# Recognizing a PAS domain with a minibinder

How does a small protein grip a surface where nonpolar side chains lie among charged ones? This site, on a PAS domain-containing protein from an Alphaproteobacteria bacterium, presents proline, leucine and isoleucine alongside arginine and acidic residues. A partner must cover the first kind without stripping the second of water and offering nothing in return.

Target sequence: MIGSHHLHCVTKRACIGMIRPQDVSWRRVSSAENLSAPTLQRLYDYWQGLPKSGIAPTRQSVQPRDLTFMLGWISIARVIDQGADYRFSLIGSEFADAIKSDMTGYHMSELLHSAFMERTRAIFDTVIRYRTPVQNGPTQLQIDKRDHKQIESLSLPLTRSGDEVDAILIGIALA

Starting binder, 81 residues: MIIDISETNKGKTKIYLIDEDTGEWSEKRSSDDGLRKYIADNYKKVKVLFDGKIYTILEAFEYYDKKKKNYIFFFTIKKVD

All structures here are computed, and every shift in binding is a prediction rather than a measurement. Each mutant is built on the current lead, the best design so far, and compared with it. Changes always refer to the binder.

## 1. Glu20→Lys, Glu24→Gly, Lys68→Arg

Loop residue Glu20 grazes target Gln60. Glu24, on strand 3, forms salt bridges with target Arg59 and Arg78, as loop residue Lys68 does with target Glu94.

I'd call this mutant a loser for predicted binding. Lys20 and Arg68 preserve their predecessors' contacts, but Gly24 only brushes Arg59. Losing the carboxylate that paired with the arginines is the likeliest cost.

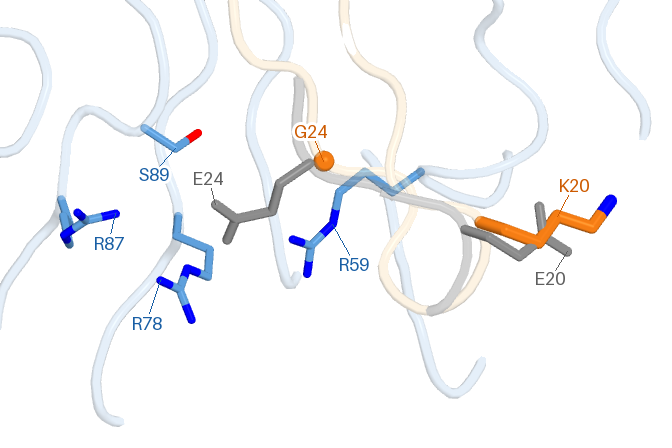
Glu24→Gly and Glu20→Lys near target Arg59, Arg78, Arg87 and Ser89, with old side chains gray, new ones orange and target residues blue. Here and below, any dashes link polar atoms that lie close in one sampled model; the text goes by what most predictions agree on, which may be fewer bonds.

## 2. Tyr16→Leu, Phe61→Met, Phe74→Tyr

Tyr16, on strand 2, lies against target Pro64 and Leu71. Phe61, on strand 5, rests on target Arg65, while Phe74, on strand 6, covers all of these and target Thr68.

Once these changes are made, the modelled interaction is severely undermined, and no reliable pose emerges. Removing a ring at 16 while bringing a hydroxyl to 74 may spoil the nonpolar packing.

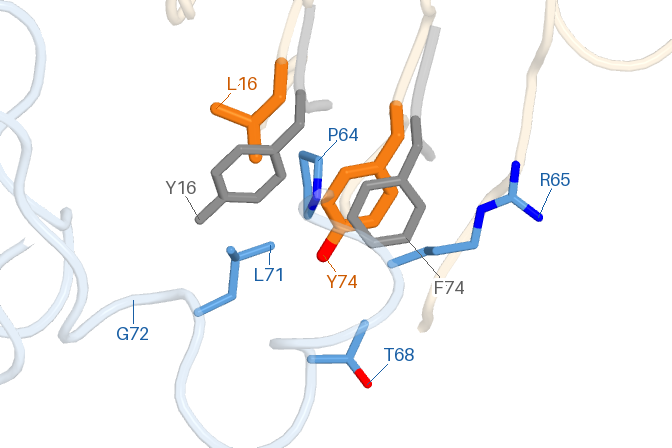
Phe74→Tyr and Tyr16→Leu beside target Pro64, Arg65, Thr68 and Leu71.

## 3. Tyr16→Leu, Glu20→Ser, Glu24→Met

Tyr16 covers target Pro64 and Leu71, Glu20 skims target Gln60, and Glu24 pairs with target Arg59 and Arg78.

Introduced into the binder, these changes compromise predicted affinity. Leu16 reaches only Leu71, Ser20 has no lasting contact, and Met24 trades salt bridges for packing on target Arg59 and Ile76. New backbone hydrogen bonds from binder Asp21 and Thr22 apparently cannot repay the lost ring and charges.

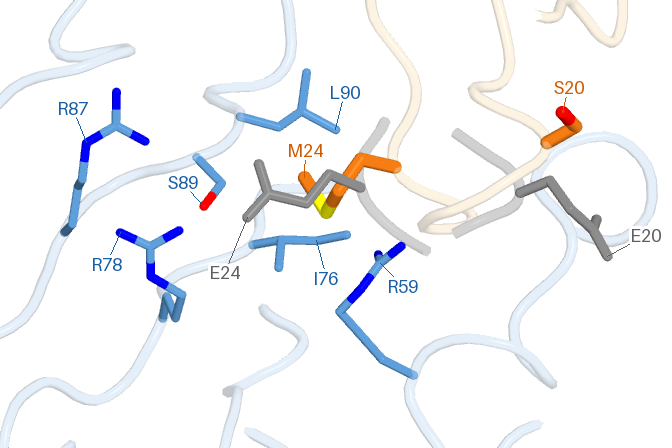
Glu24→Met and Glu20→Ser near target Arg59, Ile76 and Arg78.

## 4. Ile18→Val, Glu27→Leu, Lys79→Glu

Ile18, on strand 2, touches target Pro64. Glu27, on strand 3, hydrogen-bonds to target Ser93, including its backbone. Lys79, on strand 6, has no steady partner.

I'd call this mutant a predicted winner, and it becomes the current lead. Val18 still meets Pro64, Leu27 lightly touches target Leu90 and Ser93, and Glu79 stays free. Binder Lys14 loses its salt bridge to target Glu94. Leucine may be cheaper to desolvate here than glutamate, but the contacts offer no clear explanation.

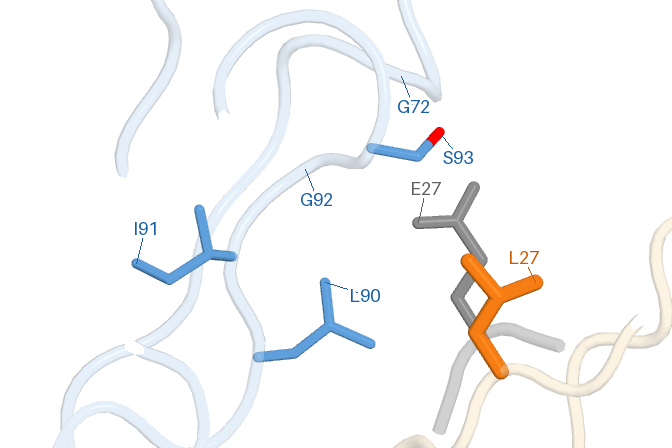
Glu27→Leu beside target Leu90, Gly92 and Ser93.

## 5. Glu59→Trp, Phe61→Ile, Ile72→Val

On strand 5, Glu59 forms a salt bridge with target Arg65, and Phe61 leans on the same arginine. Ile72, on strand 6, packs against target Leu71.

With these changes made, the predicted interaction is badly weakened. Trp59 lies against Arg65 but cannot balance its charge, while Ile61 and Val72 hardly reach their partners. Both the ion pair and the close packing may be missed.

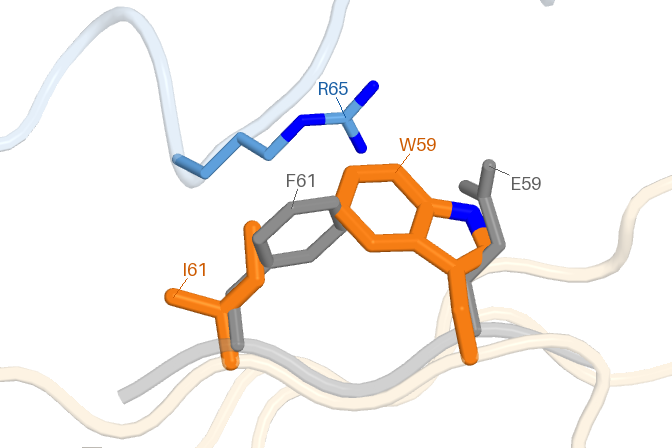
Phe61→Ile and Glu59→Trp beside target Arg65.

## 6. Tyr16→Arg, Glu24→Asp, Phe61→Glu

Tyr16 sits on target Pro64 and Leu71, Glu24 packs and pairs with target Arg59, and Phe61 meets target Arg65.

In the binder, this combination sharply lowers computed affinity and leaves no trustworthy pose. Arginine at 16 would bring charge onto a nonpolar patch, and aspartate at 24 has less reach than glutamate. Either could contribute.

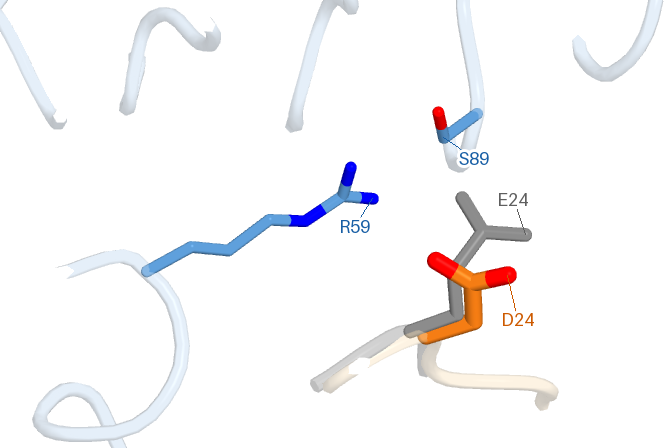
Glu24→Asp near target Arg59 and Ser89, with the mutant laid onto the earlier design's pose.

## 7. Tyr16→Glu, Glu59→Arg, Phe61→Val

Tyr16 shields target Pro64 and Leu71, while Glu59 and Phe61 both engage target Arg65.

I'd call this mutant a heavy loser for predicted binding. Its placement is too uncertain to read contacts from, but it would plausibly bury a carboxylate against nonpolar residues and replace an attraction to Arg65 with repulsion.

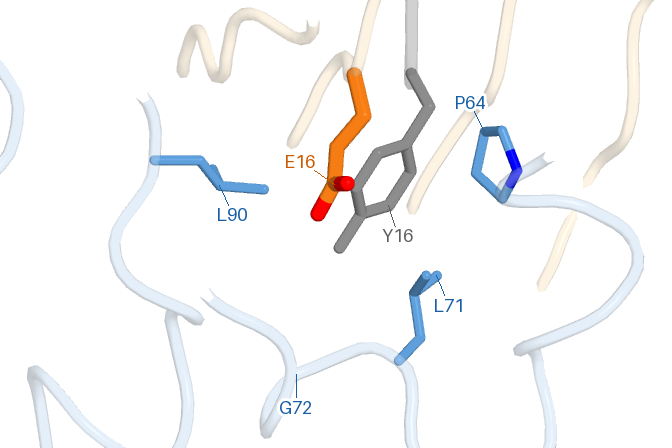
Tyr16→Glu beside target Pro64, Leu71, Gly72 and Leu90.

## 8. Thr13→His, Tyr63→His, Phe74→Val

Thr13, on strand 2, has no steady target contact. Tyr63, on strand 5, rests on target Thr68, and Phe74 spans target Pro64, Arg65, Thr68 and Leu71.

Once these changes are made, the modelled interaction is about as strong as before, so the current lead stays. His13 is unengaged, His63 keeps Thr68, and Val74 retains only Pro64. Compensation may come from binder Trp25, which gains target Leu71 and Leu90, and binder Arg29, which pairs with target Asp97.

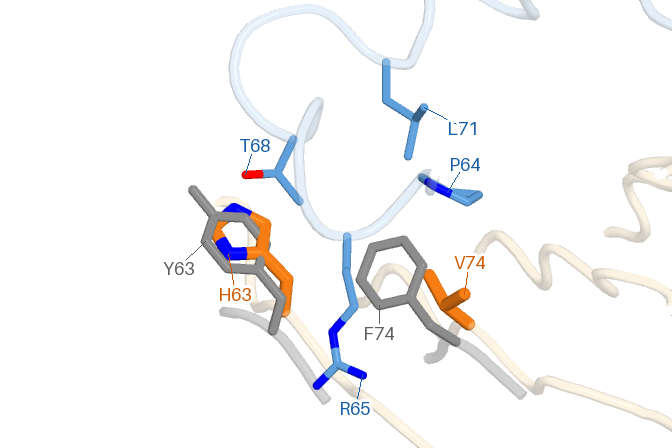
Phe74→Val and Tyr63→His near target Pro64, Arg65, Thr68 and Leu71.

## 9. Lys14→Leu, Asp21→Lys, Trp25→Ile

Lys14, on strand 2, hydrogen-bonds to target Ser93, and loop residue Asp21 makes a backbone hydrogen bond to target Gln60. Trp25, on strand 3, spreads over target Val62, Gln63, Pro64, Ile74 and Ile76.

Introduced together, these changes conserve predicted affinity and are not carried forward. Leu14 lies on Ser93, Lys21 grazes Gln60, and Ile25 touches Pro64 and target Leu90. The smaller footprint may be offset by binder Leu27 settling on Leu90 and binder Arg29 pairing with target Asp97.

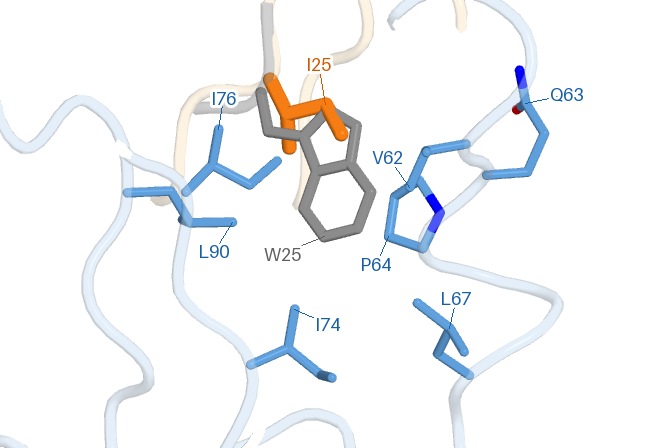
Trp25→Ile among target Val62, Gln63, Pro64, Ile74, Ile76 and Leu90.

## 10. Ile3→Val, Gly23→Ser, Phe61→Asp

Ile3, on strand 1, makes no lasting target contact. Gly23, on strand 3, skims target Arg59 and Gln60, and Phe61 lies on target Arg65.

I'd call this mutant a winner for modelled binding, and it takes over as the current lead. Ser23 makes a backbone hydrogen bond to Arg59 and packs against Gln60, while Val3 remains unengaged and Asp61 only brushes Arg65. The closer fit at 23 is a plausible source of the gain, though not an isolated one.

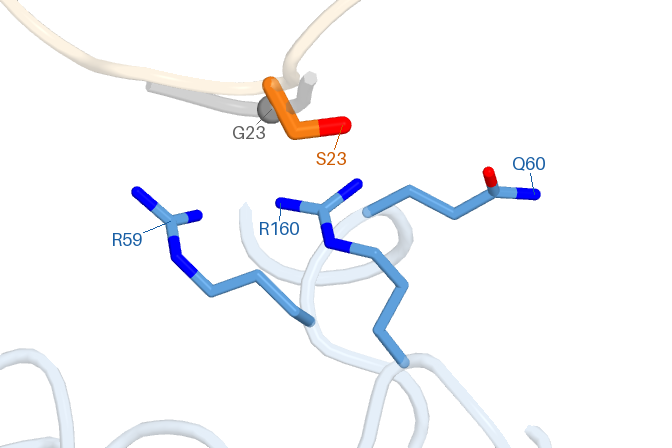
Gly23→Ser beside target Arg59, Gln60 and Arg160.

## 11. Thr8→Tyr, Arg36→Met

Neither Thr8, in a loop, nor Arg36, in the binder's helix, touches the target steadily.

Once both changes are made, the predicted interaction is strengthened, and this mutant becomes the current lead. Neither new side chain engages the target, although binder Glu24 gains a hydrogen bond to target Ser89. Any effect is presumably indirect, and the contacts do not reveal its route.

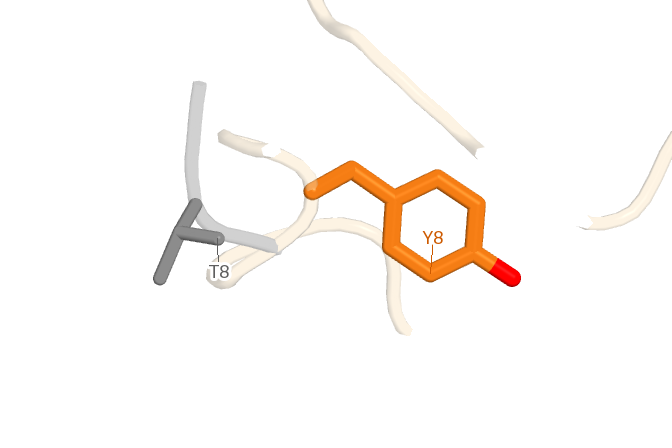
Thr8→Tyr, with the old binder laid onto the new pose and no target residue close enough to draw.

## 12. Ser26→Tyr, Lys45→Glu, Thr56→Ser

Ser26, on strand 3, grazes target Leu90. Lys45 in the helix and Thr56 on strand 5 have no steady partners.

Placed in the binder, these changes leave expected affinity about level, and the current lead stands. Tyr26 still only grazes Leu90, so its bulk seems to buy nothing, and the other two stay unengaged. Binder Glu24 loses a salt bridge to target Arg160 without evident penalty.

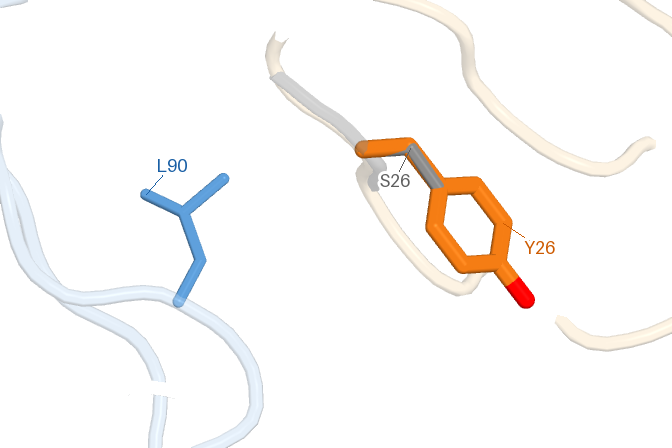
Ser26→Tyr beside target Leu90.

## 13. Lys14→Glu, Tyr16→Trp, Leu27→Val

Lys14 hydrogen-bonds to target Ser93 and, in this lead, pairs with target Glu94. Tyr16 covers target Pro64 and Leu71, and Leu27 brushes target Leu90 and Ser93.

I'd call this mutant neutral for predicted binding, and it is not adopted. Trp16 keeps tyrosine's partners and adds Leu90, which Val27 just touches. Glu14 disengages, and binder Lys68 also loses its salt bridge to Glu94. Broader aromatic packing may balance the polar losses.

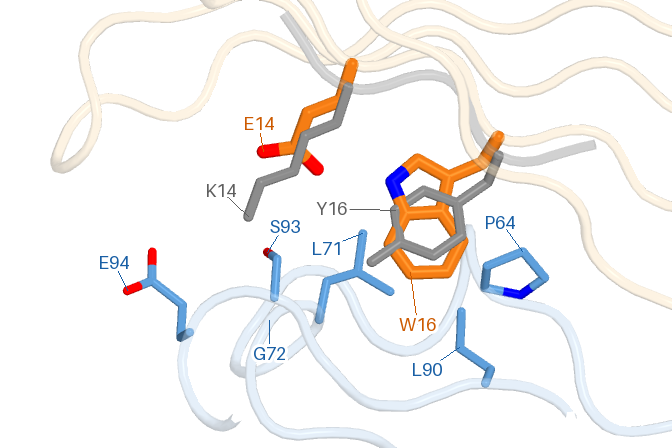
Tyr16→Trp and Lys14→Glu near target Pro64, Leu71, Leu90, Ser93 and Glu94.

## 14. Ile5→Val, Arg29→Phe

Loop residue Ile5 has no steady target contact. Arg29, on strand 3, lightly touches target Ser93 and Asp97.

After these changes, the computed interaction is greatly undermined. Val5 remains unengaged, and Phe29 packs on Ser93. Binder Trp25 and Leu27 gain contacts, but binder Tyr16 loses target Pro64 and binder Ile72 loses target Leu71. The new ring may tilt the binder away from that nonpolar patch.

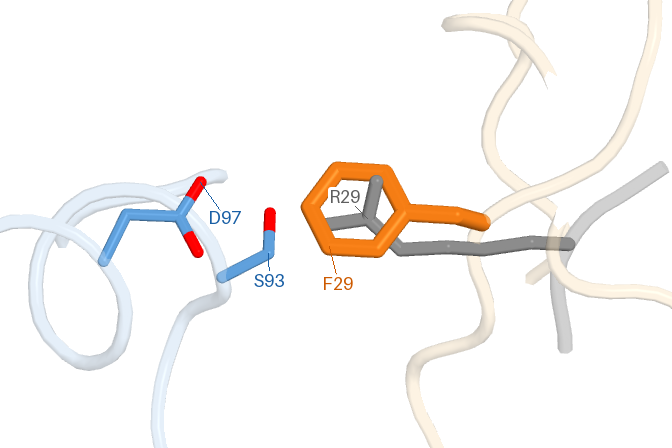
Arg29→Phe beside target Ser93 and Asp97.

## 15. Ser23→Gly, Asp61→Glu, Thr76→Val

Ser23 lies against target Arg59 and Gln60, with a backbone hydrogen bond to the arginine. Asp61 and, on strand 6, Thr76 both skim target Arg65.

Introduced into the binder, these changes reduce predicted affinity. All three new residues touch the target only lightly. The hydrogen bond at 23 disappears, as do those from binder Thr22 to target Arg160 and binder Glu24 to target Ser89, though others form nearby. Serine may help seat this stretch, since glycine allows more backbone freedom.

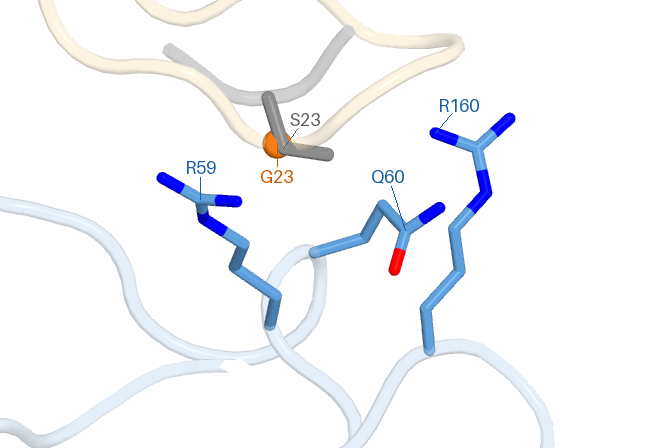
Ser23→Gly beside target Arg59, Gln60 and Arg160.

## 16. Glu24→Arg, Glu59→Ala, Phe74→Ser

Glu24 bonds to target Ser89 and Arg160, Glu59 pairs with target Arg65, and Phe74 covers target Pro64, Arg65, Thr68 and Leu71.

I'd call this mutant a major loser for predicted binding, and it finds no convincing pose. It removes acids that face arginines and puts a small polar group where a hydrophobe sat. Any of these could be responsible.

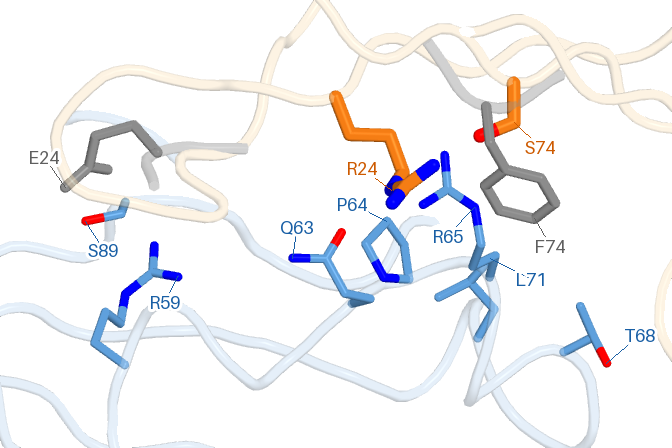
Glu24→Arg and Phe74→Ser near target Arg59, Pro64, Arg65, Leu71 and Ser89, with the mutant laid onto the earlier design's pose.

## 17. Lys14→Pro, Glu24→Tyr, Ile72→Val

Lys14 engages target Ser93 and Glu94, Glu24 engages target Ser89 and Arg160, and Ile72 meets target Leu71.

Once these changes are made, the modelled interaction is drastically weakened, with no dependable pose. Mutants with leucine or glutamate at 14 hold level, so proline's missing amide hydrogen, which can disrupt a strand, is more suspect than the lost lysine. The lost acid at 24 and shorter side chain at 72 may add to the damage.

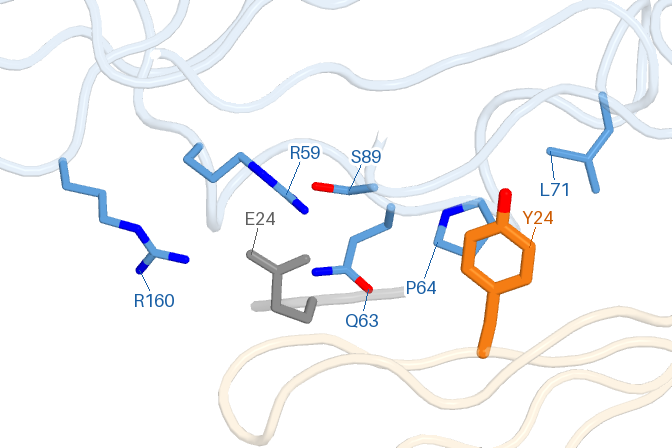
Glu24→Tyr near target Arg59, Ser89 and Arg160, with the mutant laid onto the earlier design's pose.

## 18. Asp61→Thr, Tyr63→Ala

Asp61 grazes target Arg65, and Tyr63 rests on target Thr68.

Built into the binder, these changes compromise expected affinity. Thr61 and Ala63 barely reach those residues, and binder Ile72 loses target Leu71. Because the mutant with histidine at 63 holds level, a ring there may support the neighboring packing, though the lost charge at 61 could also matter.

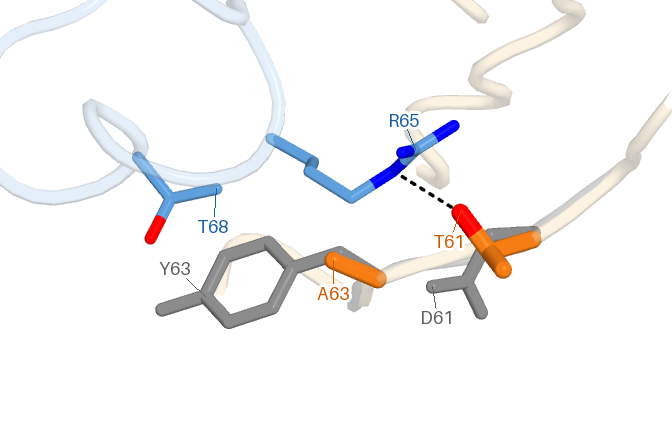
Asp61→Thr and Tyr63→Ala beside target Arg65 and Thr68.

## The resulting design

The best design is mutant 11, which is predicted to bind far better than the start and has a confidently modelled interface. It carries Ile3→Val, Thr8→Tyr, Ile18→Val, Gly23→Ser, Glu27→Leu, Arg36→Met, Phe61→Asp and Lys79→Glu.

Final sequence: MIVDISEYNKGKTKIYLVDEDTSEWSLKRSSDDGLMKYIADNYKKVKVLFDGKIYTILEADEYYDKKKKNYIFFFTIKEVD

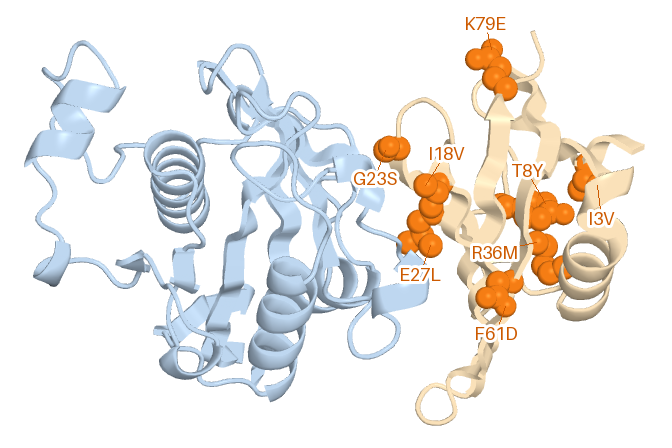
The whole final complex, with the target pale blue, the binder pale orange and side chains that differ from the start as orange spheres.

## What this target wants

Because the changes come in groups, preferences at single positions are inferences. The predictions favor nonpolar cover for target Pro64 and Leu71: an aromatic residue at binder position 16, isoleucine at 72, and hydrophobes at 18, 25 and 74. Mutants with isoleucine at 25 or valine at 74 hold level, so these positions seem not to require rings.

Around that patch, the predictions favor glutamate at binder position 24, facing target Arg59, Ser89 and Arg160, and at 59, facing target Arg65. Every mutant replacing either fares worse. They also favor serine at 23, aspartate at 61 and a ring at 63. Binder Lys14 and Lys68 pair with target Glu94, but these salt bridges appear dispensable.

The modelled results argue against charge or leucine at binder position 16, hydroxyl-bearing side chains at 74, valine at 72, proline at 14 and phenylalanine at 29.